User: I want to learn what makes a binder better against a PadR family transcriptional regulator from Bacillales. The binder is a 65-residue minibinder. How does the starting design sit?
Target, possibly one domain of the protein: MNGLSYALLAMLVRKPCSGYELAKMMEVFWQAKHSQIYPLLAKLEEQALLTSENVEQTGKPNKKIYHITDSGRQTLKNWTSKSPALPVARDEFLIKAYALSLSELSTAKRLFHDRIAYYQTTSETRKAKIASIIEESGGRVPEFGELQFGRYIVHNRKLKMEEEEIKWCNWVLSLLDPADTN
Starting binder: SMTKEEVVERLRELKRRYQEAKANGSDEEELDDYADEMYQIYAEFMKSDPEAAEEIYEEILEDLE

Reply: First, a caution: the structures and every effect on binding described here are computed, not measured in an experiment.

In the model, the binder's helix 2 does most of the work. At one end, Glu28 and Asp32 form salt bridges with the target's Lys24, while Glu29 and Asp33 do the same with Lys63. Asp33 also hydrogen-bonds to Gln57. Further along, Tyr34 packs on Pro61, Ala35 on Tyr20, and Asp36 hydrogen-bonds to Tyr38. Tyr39, Gln40, Tyr42 and Ala43 cover a patch that includes His34, Ser35, Tyr38 and Pro39. Outside helix 2, Tyr57 packs on Ser35, and Glu65, near the C-terminus, reaches Lys33, His34 and Ser35. So an acidic binder face meets target lysines, beside a more aromatic patch.

User: Take Y42W, one aromatic residue for a larger one in helix 2. What happens?

Reply: This variant ranks better, so Trp42 enters the template. Tyr42 packs on the target's Ser35 and Pro39, and Trp42 keeps both contacts. The likely reason is that a larger aromatic surface suits this spot next to a proline. Nearby, Asp36 gains packing on Tyr20, while Ala43 loses its contact with Pro39.

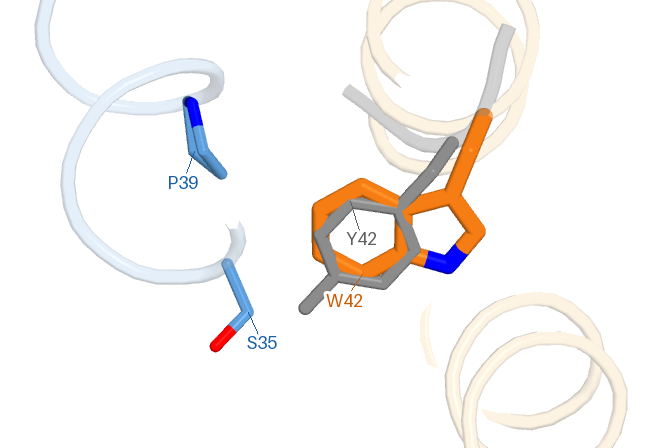
Y42W in close-up, with the old side chain gray, the new one orange and the target's Ser35 and Pro39 blue. Each close-up shows one of several predicted models, with close polar atoms joined by dashes; some don't hold up in repeat predictions, and the text doesn't count them.

User: Now E65K, which reverses the charge in the C-terminal loop?

Reply: The substitution is predicted to be neutral, and the template keeps Glu65. That is surprising on contacts alone: Glu65 packs on Lys33 and His34 and hydrogen-bonds to His34 and to the backbone of His34 and Ser35, whereas Lys65 holds no lasting contact. Tyr39 does gain packing on Tyr20, but whether that compensates is unclear.

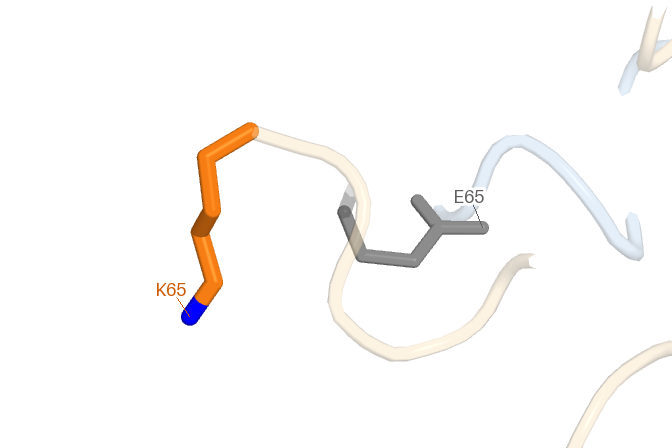
E65K in close-up, with no target residue near enough to be drawn.

User: What about E37K/Y39T, both in helix 2?

Reply: The pair is predicted to be strongly deleterious, and neither change is kept. In the template, Glu37 packs on the target's Pro61 and hydrogen-bonds to the backbone of Asn62, while Tyr39 packs on His34 and Tyr38. With both replaced, the model no longer places either residue reliably. Threonine lacks tyrosine's aromatic ring, and Lys37 brings positive charge to a lysine-rich region; either could contribute, and the pair doesn't separate them.

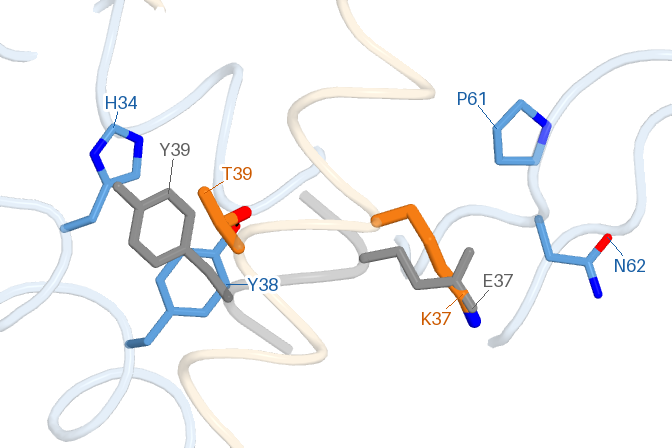
E37K/Y39T in close-up, with the target's His34, Tyr38, Pro61 and Asn62.

User: And D32L, acid to greasy side chain?

Reply: D32L ranks worse, so Asp32 stays. It packs on the target's Tyr20 and forms a salt bridge with Lys24; Leu32 keeps the packing but cannot make the salt bridge. Asp36 also loses its packing on Tyr20 and its hydrogen bond to that residue's backbone. The missing charge is a plausible cause.

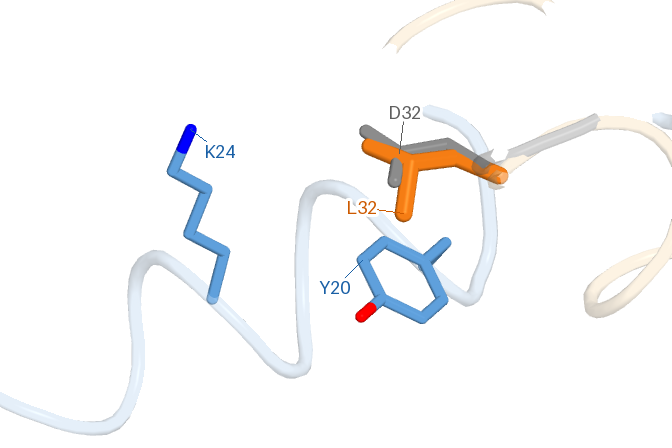
D32L in close-up, with the target's Tyr20 and Lys24.

User: Try E37N/E65P, then: one change in helix 2, one in the loop.

Reply: Together they rank better, and both join Trp42 in the template. Asn37 retains the packing on Pro61 and the hydrogen bond to the backbone of Asn62. Pro65 gives up Glu65's contacts with Lys33, His34 and Ser35, but its own backbone hydrogen-bonds to Tyr20. Elsewhere, Glu30 now packs on Lys60, Asp33 on Lys63 and Tyr39 on Tyr20. The contacts don't reveal which substitution matters more.

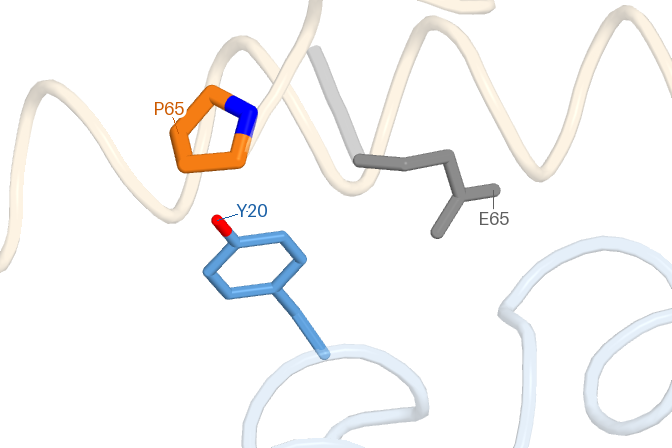
E65P in close-up, with the target's Tyr20.

User: Back at position 32, how does D32N do?

Reply: It ranks worse, and the template is unchanged. Like Leu32, Asn32 still packs on Tyr20 but loses the salt bridge with Lys24. Asparagine is close to aspartate in size but uncharged, so the two variants together suggest that the negative charge is what counts here.

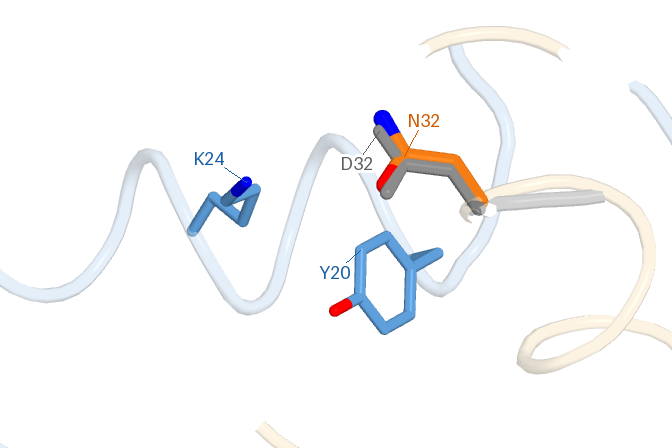
D32N in close-up, with the target's Tyr20 and Lys24.

User: Next, E29A/D33K, which removes one acid and reverses another.

Reply: This variant ranks far worse, and both acids remain in the template. Glu29 loses its salt bridge with Lys63, since Ala29 makes no stable contact. Asp33 had hydrogen-bonded to Gln57 and packed on Pro61 and Lys63; Lys33 has only a marginal contact with Gln57. Glu30 also leaves Lys60. Putting positive charge near the target's Lys60 and Lys63 probably hurts, though the separate effects are unknown.

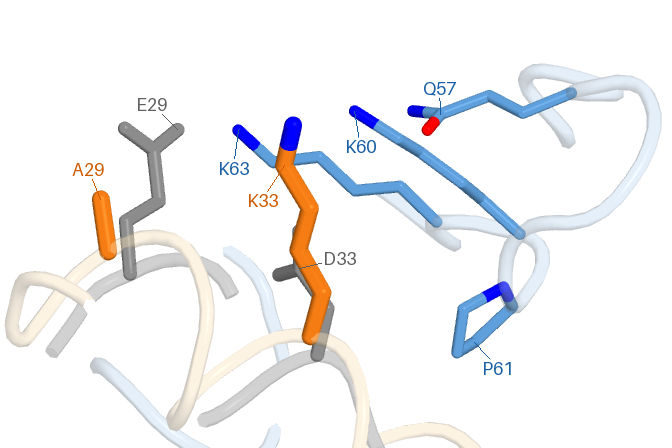
E29A/D33K in close-up, with the target's Gln57, Lys60, Pro61 and Lys63.

User: Does Y34H/D36E work, with a smaller ring and a longer acid?

Reply: It is predicted to be strongly deleterious, so Tyr34 and Asp36 stay. Tyr34's packing on Pro61 disappears with His34 in its place. Glu36 keeps the hydrogen bonds to Tyr38 and to the backbone of Tyr20, and adds packing on Ser18. Asp33 gains a salt bridge with Lys60, but Glu29 loses its own with Lys63. The lost tyrosine packing is one likely factor, but the pair leaves the blame shared.

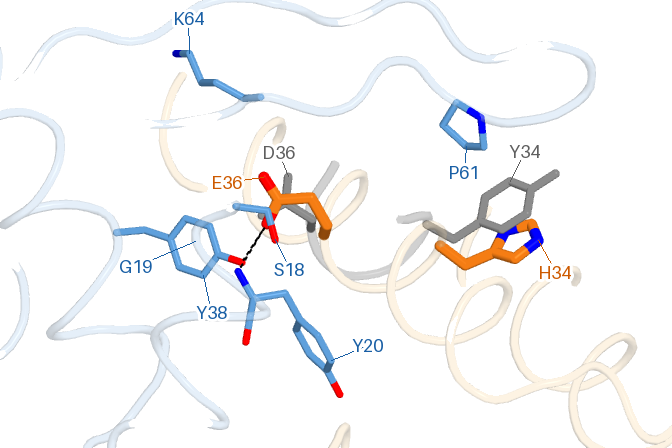
Y34H/D36E in close-up, with the target's Ser18, Gly19, Tyr20, Tyr38, Pro61 and Lys64.

User: And N37Q/Q40R?

Reply: The pair ranks worse and is not adopted. Gln37 still packs on Pro61 but no longer hydrogen-bonds to the backbone of Asn62. Arg40 makes that bond instead and keeps packing on Tyr38 and Lys64, at the cost of Gln40's hydrogen bond to Tyr66. The longer Gln37 may fit less well than Asn37, but this variant alone can't settle it.

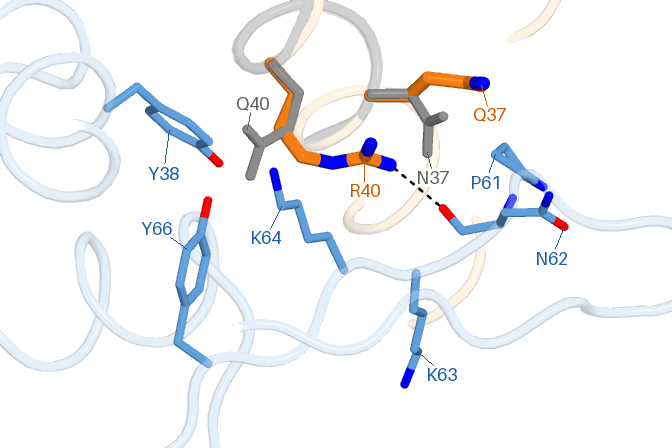
N37Q/Q40R in close-up, with the target's Tyr38, Pro61, Asn62, Lys63, Lys64 and Tyr66.

User: What if two small residues grow, as in A35V/A43R?

Reply: The result ranks far worse, and both alanines are kept. The whole binder shifts on the target. Val35 packs on Tyr38 instead of Tyr20, and Arg43 leaves Tyr38 for Ala42, Lys43 and Glu46, forming a salt bridge with Glu46. Meanwhile Asp32 loses Lys24 and Asp36 loses Tyr20. Added bulk at these two positions may be what displaces the helix, and one new salt bridge doesn't make up for it.

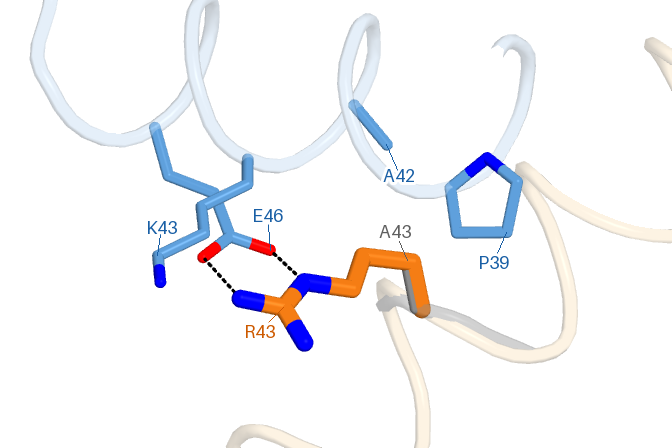
A43R in close-up, with the target's Pro39, Ala42, Lys43 and Glu46.

User: Then Y39W, another tyrosine to tryptophan?

Reply: Here the substitution is predicted to be neutral, and the template keeps Tyr39. Trp39 still packs on Tyr20, His34 and Tyr38 and adds Ser35, but gives up Tyr39's hydrogen bond to His34. Asp33 also stops packing on Lys63. Extra aromatic contact and lost polar contact may roughly cancel.

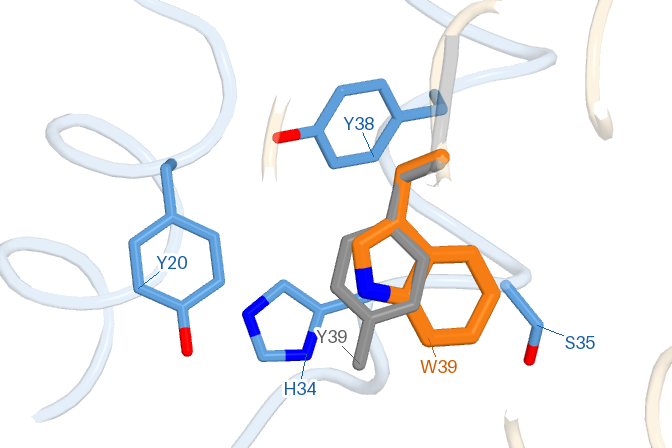
Y39W in close-up, with the target's Tyr20, His34, Ser35 and Tyr38.

User: How about E30F/D36E?

Reply: That pair ranks worse, leaving the template as it was. Phe30 packs on Lys60 just as Glu30 does. Glu36 keeps its hydrogen bonds to Tyr38 and the Tyr20 backbone but no longer packs on Tyr20. Asp33 gains a salt bridge with Lys60, while Glu29 loses one with Lys63. Losing an acid beside a lysine could matter, but the contacts don't single out a cause.

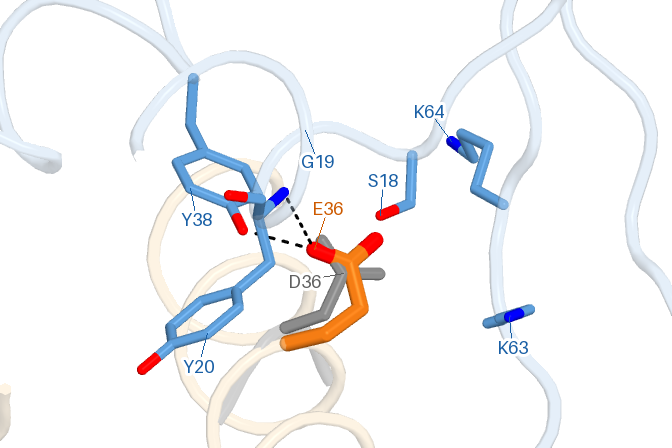
D36E in close-up, with the target's Ser18, Gly19, Tyr20, Tyr38, Lys63 and Lys64.

User: And A35I alone?

Reply: A35I is predicted to be deleterious, so Ala35 stays. Ile35 still packs on Tyr20, and Ala43 and Met46 gain contact with Pro39. Against that, Tyr39 loses both its packing on Tyr20 and its hydrogen bond to His34, and Asp33 loses Lys63. The bulkier side chain probably crowds its surroundings.

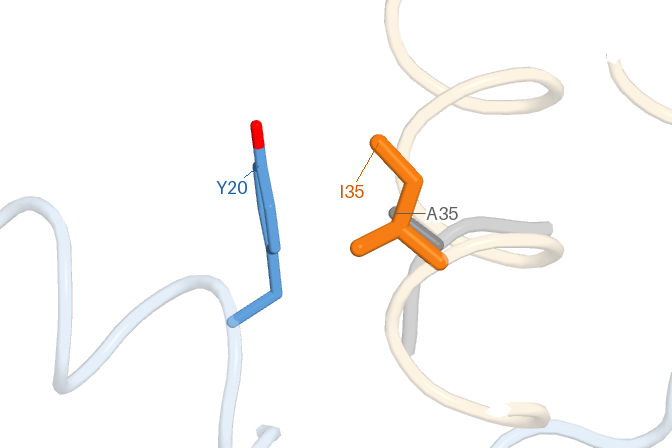
A35I in close-up, with the target's Tyr20.

User: D36N keeps the size and removes the charge. What then?

Reply: It ranks far worse, and Asp36 remains. The binder shifts: Asn36 still packs on Tyr38 but hydrogen-bonds to Tyr66, losing the packing on Tyr20 and the bonds to Tyr38 and the Tyr20 backbone. Asp32's salt bridge with Lys24 goes too, as do Ala35's contact with Tyr20 and Asn37's with Pro61. Aspartate's charge seems important for holding this arrangement.

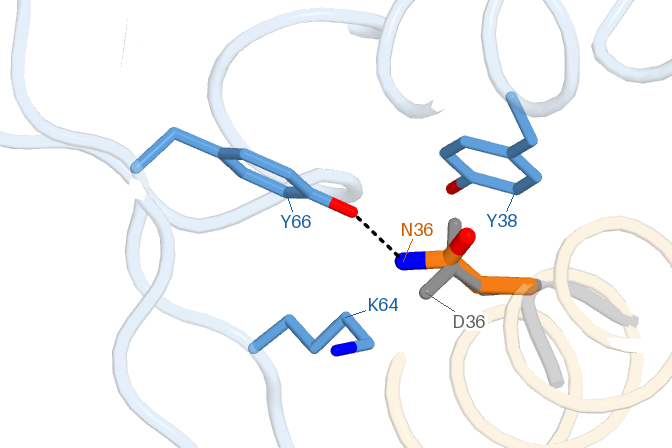
D36N in close-up, with the target's Tyr38, Lys64 and Tyr66.

User: Now Y39W again, but paired with P65D.

Reply: Y39W/P65D ranks better, and both substitutions enter the template. Trp39 packs on His34, Ser35 and Tyr38. Asp65 trades Pro65's backbone hydrogen bond to Tyr20 for packing on Lys33 and His34, plus hydrogen bonds to His34 and Ser35, side chain and backbone alike. Met46 also reaches Pro39. Since Y39W alone was neutral, Asp65 probably helps, either by itself or in combination with Trp39; P65D was not tried alone.

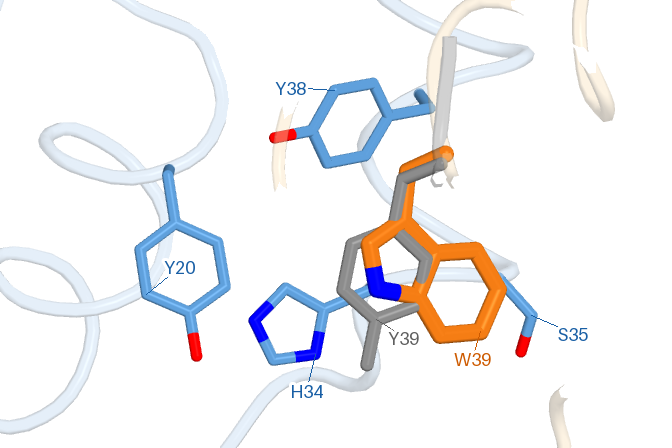
Y39W in close-up, with the target's Tyr20, His34, Ser35 and Tyr38.

User: What does D33P/Q40F do?

Reply: It is predicted to make little difference, so the template stands. That is hard to square with the contacts. Pro33 packs on Lys60 and Pro61 but loses the salt bridge with Lys63 and the hydrogen bond to Gln57. Phe40 still packs on Tyr38 and Lys64 without bonding to Tyr66. Glu29 and Asp32 lose their salt bridges as well, and Asp32 now lies near the target's like-charged Glu21. New hydrogen bonds from Glu28 to Tyr20 and Asp32 to Ser18 may offset part of this.

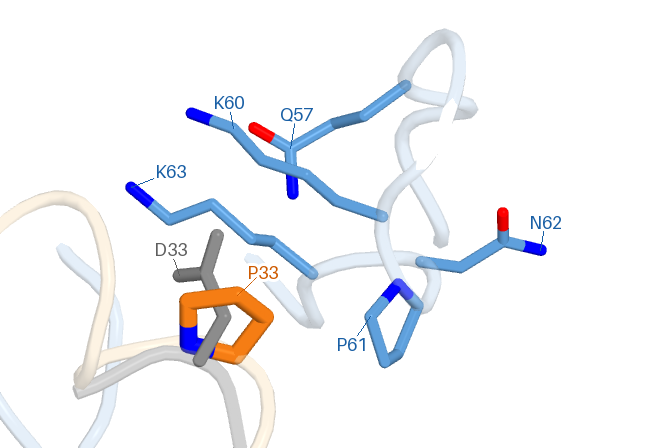
D33P in close-up, with the target's Gln57, Lys60, Pro61, Asn62 and Lys63.

User: And Q40R/D65E?

Reply: This variant ranks about level with the template, which is retained. Arg40 swaps the hydrogen bond to Tyr66 for one to the backbone of Asn62 and keeps its packing. Glu65 holds Asp65's hydrogen bonds and its contact with Lys33, but no longer packs on His34. Both acids offer negative charge near Lys33, which fits the similar ranking.

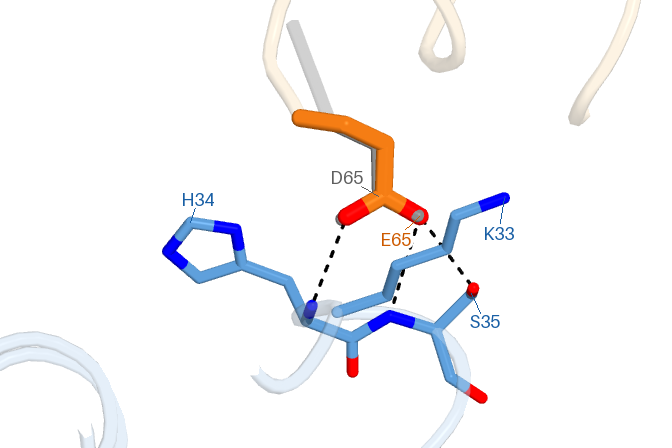
D65E in close-up, with the target's Lys33, His34 and Ser35.

User: So which design comes out on top, and what does this target want from a binder?

Reply: The best is the template carrying E37N/Y39W/Y42W/E65D, which ranks far better than the starting design.
Final binder: SMTKEEVVERLRELKRRYQEAKANGSDEEELDDYADNMWQIWAEFMKSDPEAAEEIYEEILEDLD

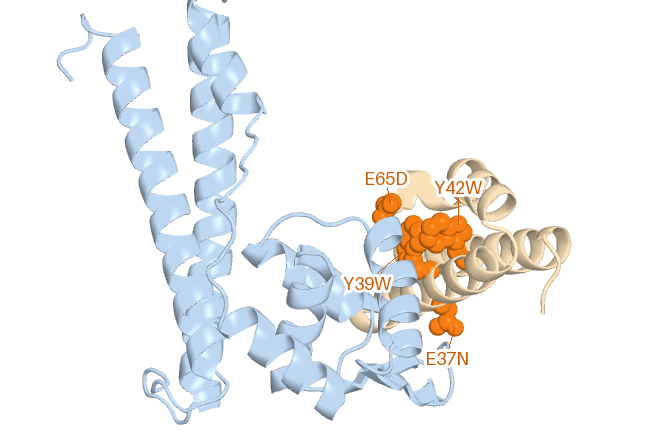
The whole final complex, with the target pale blue, the binder pale orange and the side chains that differ from the start shown as orange spheres.

The predictions favor an acidic helix face against the target's lysines. Asp32 should keep its negative charge opposite Lys24, because both neutral replacements rank worse. Asp36, beside Tyr20 and Tyr38, looks even less replaceable: asparagine is strongly deleterious, and glutamate appears only in losing pairs. Glu29 and Asp33 face Lys60 and Lys63, where added positive charge is best avoided, although Pro33 is tolerated in one pair.

Next come the aromatics. Trp42 is favored over tyrosine against Ser35 and Pro39. Position 39 accepts tyrosine or tryptophan, with tryptophan part of the best combination. Tyr34 is worth keeping against Pro61, though its only replacement was tested alongside another change.

Ala35 should stay small beside Tyr20. Ala43 probably should too, on weaker evidence. Asn37 suits the spot by Pro61 and Asn62, but it was never tested alone. Positions 40 and 65 are more forgiving: Gln40 has neutral alternatives in pairs, and at 65 an acid is a sensible choice near Lys33 and His34, not a proven requirement.